The target is a protein from the Bacillaceae that contains a ClpX-type zinc-binding domain, and the sequence used here may cover only part of the full protein. Its binding site brings together a helix carrying T27, F28 and G31, strands carrying F22, M23, L53 and F55, and loops that include R32, D59, N61 and W82, sequentially numbered along the chain.

Target sequence: MSNISNKYPSEKSKIEKVKRFFMDFKTFSKGRKDITNCELCNREFQENDQTNLAFVKEDSNKLICEECAARVISEGVAETNW

The binder is a nanobody of 113 residues, also numbered sequentially rather than by an antibody scheme.

Starting nanobody: DVQLVESGGGLVQPGGSLRLSCAASESISDVFFMAWYRQGPGEQRELVAVIISDGVADYADSVKGRFTISRDNAKNMVYLLMSNLRPEDTAVYYCNRDGEDPWGQGTQVTVSS

The two are predicted to dock like this:
């Protein structure tokens, strides 16, 4: 059974960089109603959560939670200030 | 690839105002975000303002309350209204789509007495 622990291996190979501290979820959700969960681990965002961006090769940017941002950076993905 | 052309920069006194414009060569209505960045002398490029929809924006702490980002999807334009300008706002300002290549030439803003 590999599917649960598999949630991050493909992100490391596809994620080129991460921007931490994009905006809080309350602010983000005023503009976008279609993204309510972290797009890596599927954890539901809460109003005061900080959101982060993962820049994904050949795909759209992903909105990710603080835990996922910290993890992928610790695994070697570059952090960007833009 | 989209082309981005910034304009509206110039020399202004402290306390003054400027409105920057960004013309995009392709539709911006489906992008994740549009943003303004700036790069001061000897510094790294930094995010100044971001907009993900017509009324949903966020700002760097250093410019909150003074700068306003807006967009006009029909004209493929993004704007940055800068007011109460300070010398530390001196930089080349770039607009950008999604934080990705390509980048435009930028527009110089100089705040000097």
């Amino acid at each position: 059974m590999s599917n649960i622990s598999n949630k991050y291996p493909s992100e490391k190979s596809k994620i080129e960089k991460v921007k931490r501290f994009f905006m809080d979820f309350k602010t983000f959700s005023k503009g976008r109603k279609d993204i309510t969960n972290c797009e890596l681990c599927n954890r539901e965002f809460q109003e005061n959560d900080q959101t982060n961006l993962a820049f994904v090769k050949e795909d759209s940017n992903k909105l990710i939670c603080e835990e996922c941002a910290a993890r992928v950076i610790s695994e070697g993905v570059a952090e960007t200030n833009w | 690839d989209v082309q981005l052309v910034e304009s509206g920069g110039g020399l202004v006194q402290p306390g003054g105002s400027l409105r920057l414009s960004c013309a995009a060569s392709e539709s911006i209505s489906d992008v994740f975000f549009m943003a303004w960045y700036r790069q001061g002398p000897g510094e790294q490029r930094e995010l100044v303002a971001v907009i993900i929809s017509d009324g949903v924006a966020d700002y760097a702490d250093s410019v909150k309350g003074r700068f306003t980002i807006s967009r006009d999807n029909a004209k493929n334009m993004v704007y940055l209204l800068m007011s109460n300008l300070r010398p530390e706002d001196t930089a080349v300002y770039y607009c950008n789509r999604d934080g990705e290549d390509p980048w435009g030439q930028g527009t110089q803003v100089t705040v000097s007495s």

At the outset, the binder's CDR1 residues F32 and F33 lie against the target's aromatic surface, while V50, I52 and V56 of CDR2 cover target F22, M23 and the helix. Framework residues Y37 and L47 meet target W82, and the CDR3 backbone hydrogen-bonds to target N61 and K17.

All structures and effects described here are model predictions, untested by experiment. Each candidate is made from, and compared with, the best design so far, which I call the parent. Changes always refer to binder residues.

## Candidate 1: F32Y, I52D, G99V

With F32Y in CDR1, I52D in CDR2 and G99V in CDR3, predicted binding is reduced. The model cannot place this candidate reliably, so we have only the old contacts to reason from. Binder F32 sits among target F22, F28, L53 and N61, I52 covers target M23, F28 and G31, and the G99 backbone bonds to target K17. A charge at 52 could be costly on such a nonpolar surface, and valine may restrict CDR3, but the effects cannot be separated.

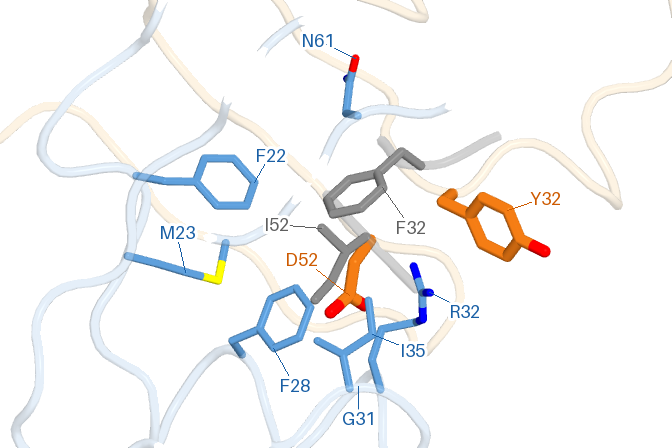
F32Y and I52D laid onto the parent's pose near target F22, M23, F28 and N61, with old side chains gray, new ones orange and target residues blue. The close-ups each come from a single predicted structure, whose polar contacts are dashed; the discussion ignores those that don't recur across predictions.

## Candidate 2: D54E, E100K

Combining D54E in CDR2 with E100K in CDR3 is expected to enhance affinity. Position 54 makes no stable contact with either side chain. Binder E100 only grazes target F55 and N61, whereas the lysine hydrogen-bonds to the backbone of target V56 and D59 and to N61, against which it also rests. Lysine can donate to backbone carbonyls as glutamate cannot, and its charge should suit a loop containing an aspartate.

The pose also shifts: binder F32 reaches target I35, binder V50 leaves target F22, and binder V56 leaves target K30 and G31. Both changes go forward in the new parent.

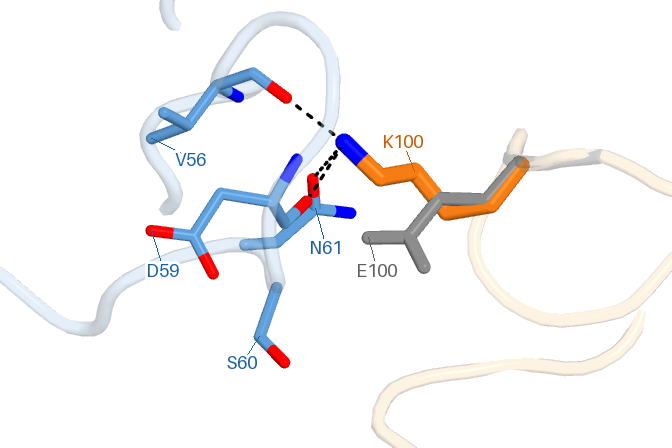
E100K beside target V56, D59, S60 and N61, with the old binder laid onto the new pose.

## Candidate 3: K100E, D101G

The predicted effect of the neighbouring CDR3 changes K100E and D101G is negative, and no dependable binding mode emerges. Glutamate cannot reproduce the lysine's bonds to the target's 56–61 loop. Binder D101 has no lasting target contact, so any contribution from the glycine is probably indirect, perhaps through a looser CDR3.

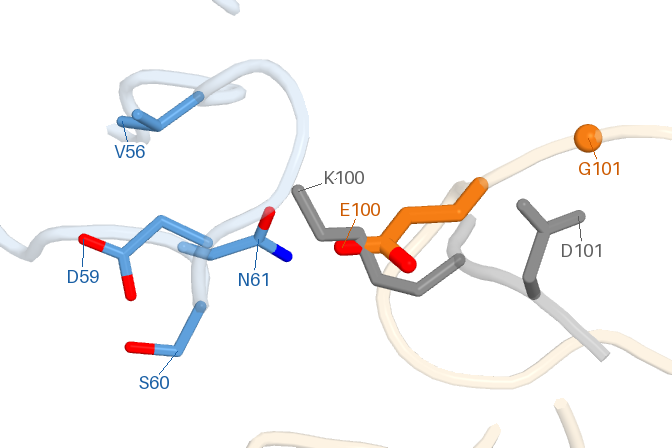
K100E and D101G shown with target V56, D59, S60 and N61.

## Candidate 4: F33Y, I52S

F33Y in CDR1 and I52S in CDR2 together are expected to reduce affinity greatly. In the parent, F33 lies against target L53, F55 and W82, and I52 against target F22 and M23. The candidate adds a hydroxyl to one hydrophobic contact and makes the other small and polar. Either could matter, and with the complex now uncertain, this pair alone cannot tell us which.

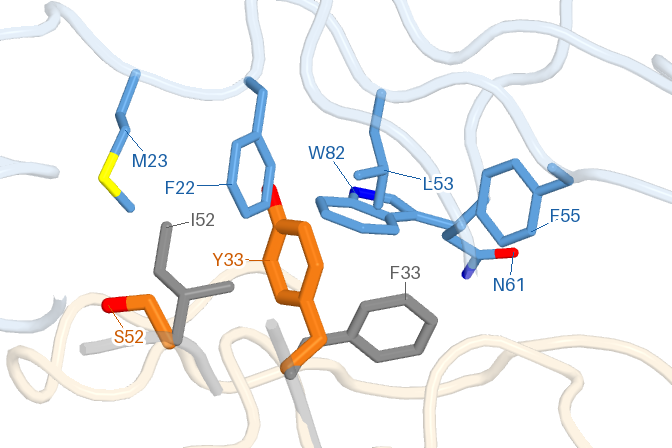
F33Y and I52S on the parent's pose, with target F22, M23, L53, F55 and W82.

## Candidate 5: D98L, K100F

When CDR3 takes D98L and K100F, predicted binding is sharply reduced, and the model settles on no clear arrangement. The parent bonds to target N61 through the D98 backbone and to target V56, D59 and N61 through K100. Neither new side chain can hydrogen-bond, which suggests that nonpolar bulk is a poor substitute for polar partners along this loop.

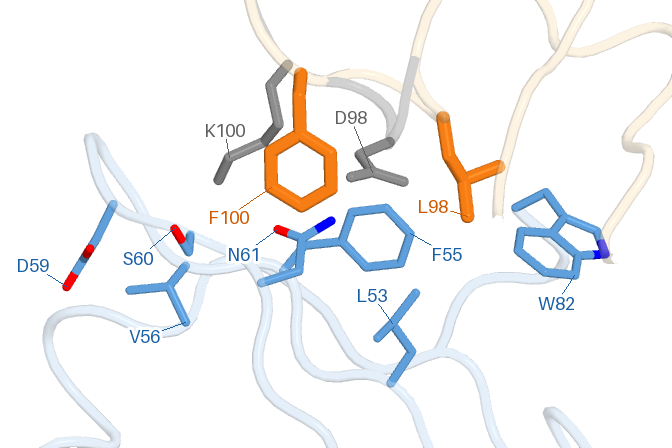
D98L and K100F on the parent's pose, near target F55, V56, D59 and N61.

## Candidate 6: V50W, D58V

For V50W and D58V, both in CDR2, the predicted effect is strongly negative. Binder V50 rests against target W82, which D58 just brushes. A tryptophan may be too large for the space that valine fills, but the aspartate is lost at the same time and there is no trustworthy pose in which to check for crowding.

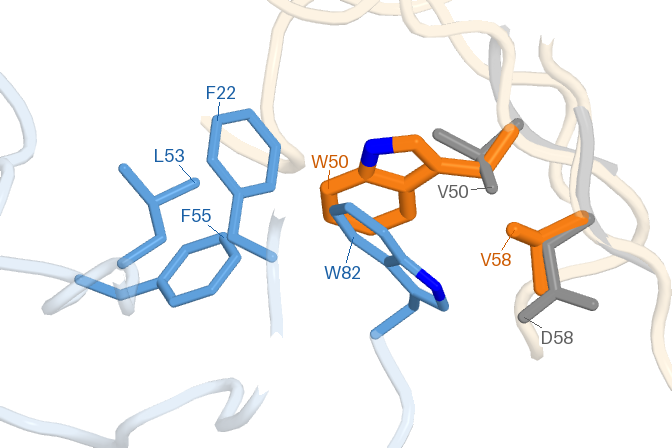
V50W and D58V on the parent's pose, with target F22, L53, F55 and W82.

## Candidate 7: K100E

On its own, the CDR3 change K100E is expected to reduce affinity. The hydrogen bonds to target V56, D59 and N61 disappear, leaving the glutamate only marginally in touch with D59 and N61. Binder V50 regains target F22 and binder V56 regains target K30 and G31, but this does not compensate. Because E54 is still present, the comparison isolates position 100 and points to the lysine as the source of the gain in candidate 2.

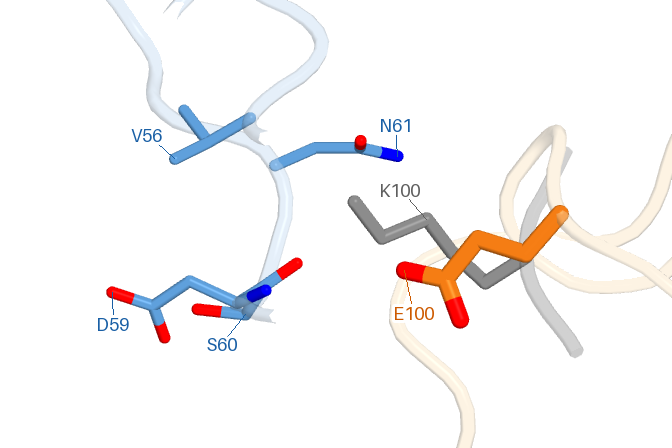
K100E next to target V56, D59, S60 and N61.

## Candidate 8: S53L, K100R

Predicted binding is reduced with S53L in CDR2 and K100R in CDR3. Leucine turns the serine's glancing contact with target G31 into real packing, and binder V50 picks up target F22. Arginine keeps the bonds to the backbone of target V56 and D59 but loses the lysine's contacts with N61. Its broad guanidinium group may fit the loop less well, although the leucine cannot be excluded as a cause.

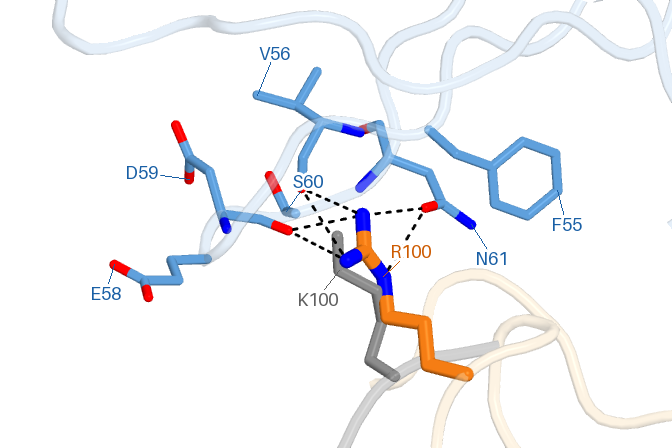
K100R alongside target F55, V56, D59 and N61.

## Candidate 9: D30S

The CDR1 change D30S leaves predicted binding essentially unchanged. Binder D30 makes a backbone hydrogen bond to target R32, while the serine has only a faint contact with it. That interaction seems to contribute little here, and the parent keeps D30.

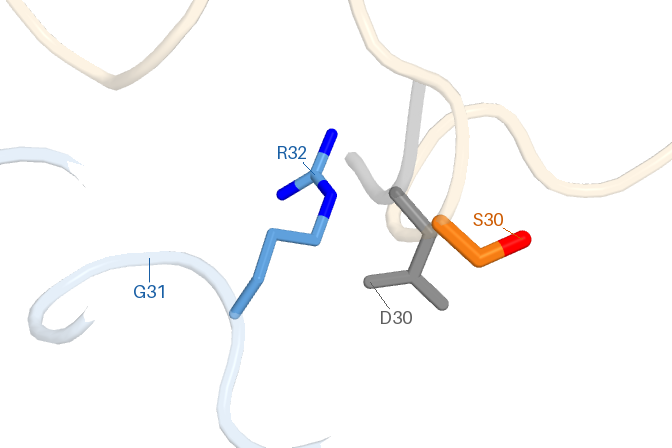
D30S near target G31 and R32.

## Candidate 10: F32G, S53T

F32G in CDR1, paired with S53T in CDR2, has a large negative predicted effect and leaves the binder without a well-defined position. In the parent, F32 is surrounded by target F22, F28, I35, L53, N61 and L63, while S53 merely skims target G31. Emptying that largely hydrophobic pocket is the likelier explanation, though the changes are not tested apart.

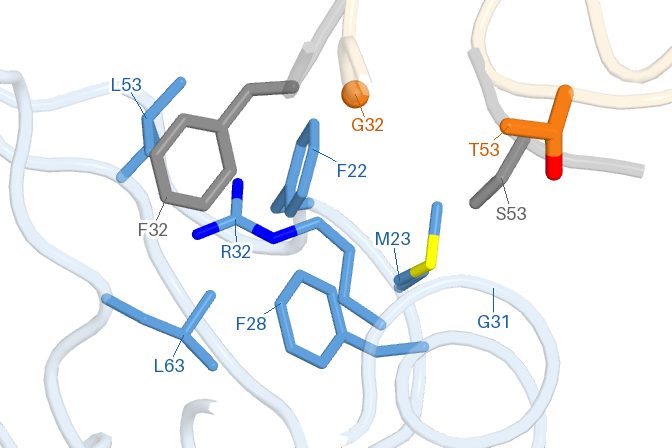
F32G and S53T on the parent's pose, among target F22, F28, G31, L53 and L63.

## Candidate 11: V50F, S53G, K100R

The combination of V50F and S53G in CDR2 with K100R in CDR3 is expected to reduce affinity. Binder residue 50 trades target W82 for F22 and M23, and G53 makes only slight contact with target G31 and R32. Arginine retains hydrogen bonds to target V56, D59 and N61, though it no longer packs against N61 as lysine does. Binder V56 also gains target T27, K30 and G31. With gains and losses so mixed, the contacts offer no clear explanation.

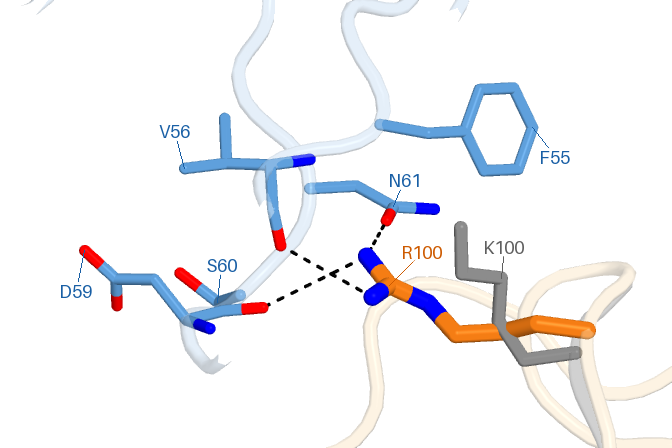
K100R with target F55, V56, D59 and N61, the old binder laid onto the new pose.

## Candidate 12: F32Y, S53M

With F32Y in CDR1 and S53M in CDR2, predicted binding is improved. Tyrosine keeps the phenylalanine's pocket contacts and adds a hydrogen bond to target E39. Methionine, long and flexible, reaches target M23 and T27, where serine only skimmed G31. The backbone of binder V31 also gains a bond to target R32. Either change could account for the benefit, and both pass into the new parent.

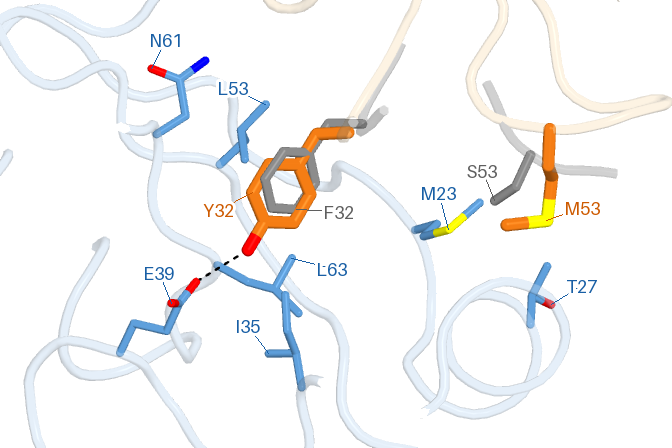
F32Y and S53M with target M23, T27, I35, E39 and L53.

## Candidate 13: V50F

Made alone, V50F in CDR2 is expected to reduce affinity substantially. Valine sits against target W82, and with phenylalanine the model finds no convincing complex. The same ring was accommodated in candidate 11, in a different background, but away from W82 and without overall benefit. Together with candidate 6, this suggests that position 50 is better kept compact.

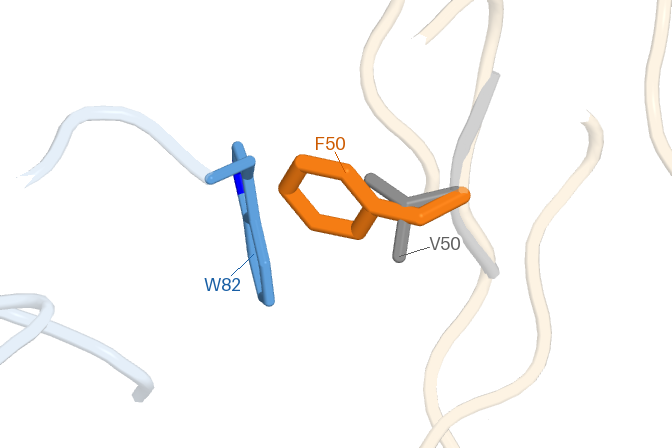
V50F on the parent's pose, beside target W82.

## Candidate 14: D98E

The predicted effect of D98E in CDR3 is positive. Aspartate reaches target N61 only through a backbone hydrogen bond, whereas the glutamate side chain both bonds to N61 and lies against it. The extra methylene probably brings the carboxylate within reach of the asparagine. Meanwhile, binder M53 moves from target T27 to G31. This candidate becomes the parent.

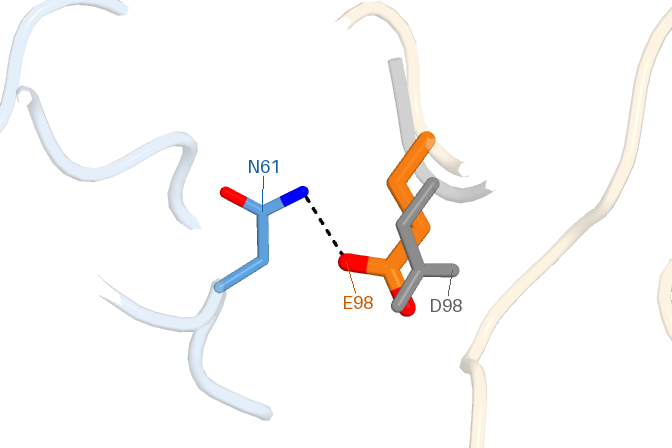
D98E facing target N61.

## Candidate 15: Y32F, G55D

Y32F in CDR1 together with G55D in CDR2 reduces predicted binding. Phenylalanine fills much the same pocket but loses the hydrogen bond to target E39 and the contact with target K62. The bond from binder V31 to target R32 goes too. Position 55 has no persistent contact before or after, so the missing hydroxyl is the more visible cause, though replacing glycine could also strain CDR2.

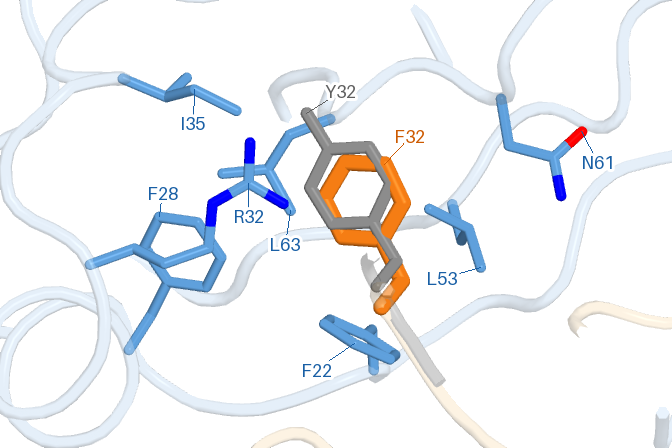
Y32F among target F22, F28, I35, L53 and L63.

## Candidate 16: Y32F, I52T, G55D

Y32F in CDR1, with I52T and G55D in CDR2, is expected to enhance affinity. Binder F32 again lacks the bond to target E39 but this time keeps K62, and D55 still makes no stable contact. Threonine holds on to target F22 and W82 while giving up the isoleucine's contact with M23. Around it, binder E54 takes over from binder V56 at target M23, and binder D30 and M53 settle against target R32, although the V31 bond to R32 is lost.

Only I52T distinguishes this candidate from the previous one, so it earns the credit in this background. A smaller side chain that is still β-branched may let CDR2 seat better while preserving packing that aspartate or serine might not. All three changes are carried forward.

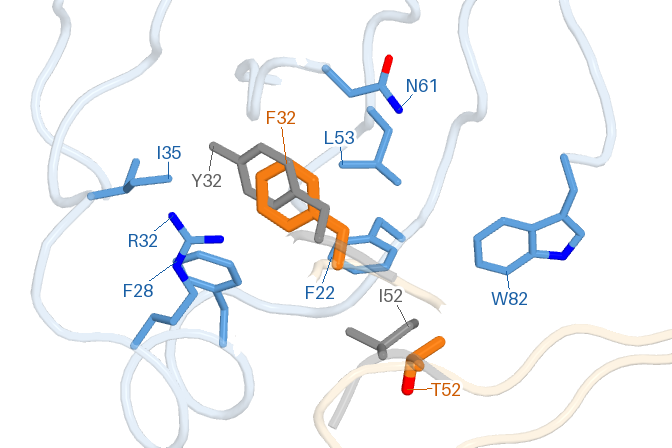
Y32F and I52T with target F22, F28, R32, L53 and W82.

## Candidate 17: F33Y

With F33Y in CDR1, predicted binding is about the same. Tyrosine lies against target L53, F55 and W82 just as phenylalanine does, and its hydroxyl gains no bond. This tolerance points toward I52S as the problem in candidate 4, although the parent has changed since then. F33 is retained.

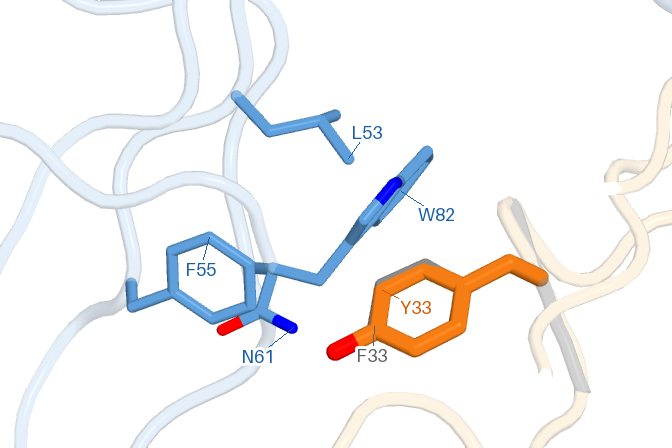
F33Y against target L53, F55 and W82.

## What the target wants

The best design overall is candidate 16, which has a confidently modelled interface and much better predicted binding than the start. It carries I52T, S53M, D54E, G55D, D98E and E100K, with position 32 back at phenylalanine.

Final nanobody: DVQLVESGGGLVQPGGSLRLSCAASESISDVFFMAWYRQGPGEQRELVAVITMEDVADYADSVKGRFTISRDNAKNMVYLLMSNLRPEDTAVYYCNREGKDPWGQGTQVTVSS

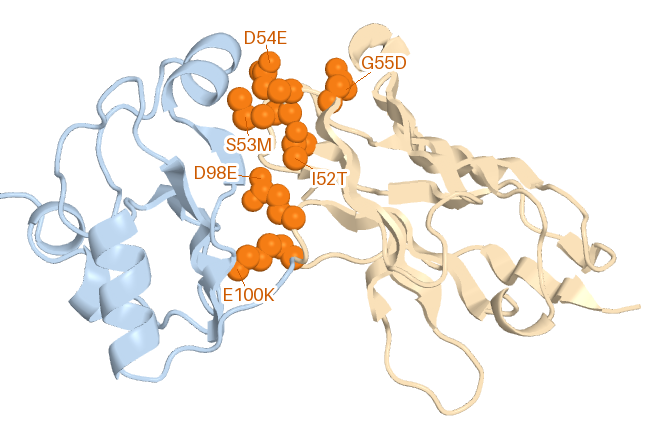
The final complex, with the target pale blue, the binder pale orange and side chains that differ from the start shown as orange spheres.

The predictions favor aromatic rings at binder positions 32 and 33. The first fills the pocket around target F22, F28, I35, L53 and L63, and the second covers target L53, F55 and W82. Phenylalanine or tyrosine can serve at either, depending on the background.

In CDR2, they favor compact, branched residues near target W82, namely valine at 50 and threonine at 52, flanked by binder L47 and by D58, which hydrogen-bonds to W82 in the final model. Binder M53 lies along target F28, G31 and R32, and E54 against target M23 and T27, though neither has an isolated benefit.

In CDR3, the preference is for long polar side chains: glutamate at 98 for target N61, and lysine at 100 for N61 and the backbone of target V56 and D59.

The clearest things to avoid, on these predictions, are an acid at binder position 100 and a bulky ring at 50. Glycine at 32, aspartate or serine at 52, arginine at 100 and nonpolar residues at 98 and 100 also look unfavorable, but each was tried only alongside other changes.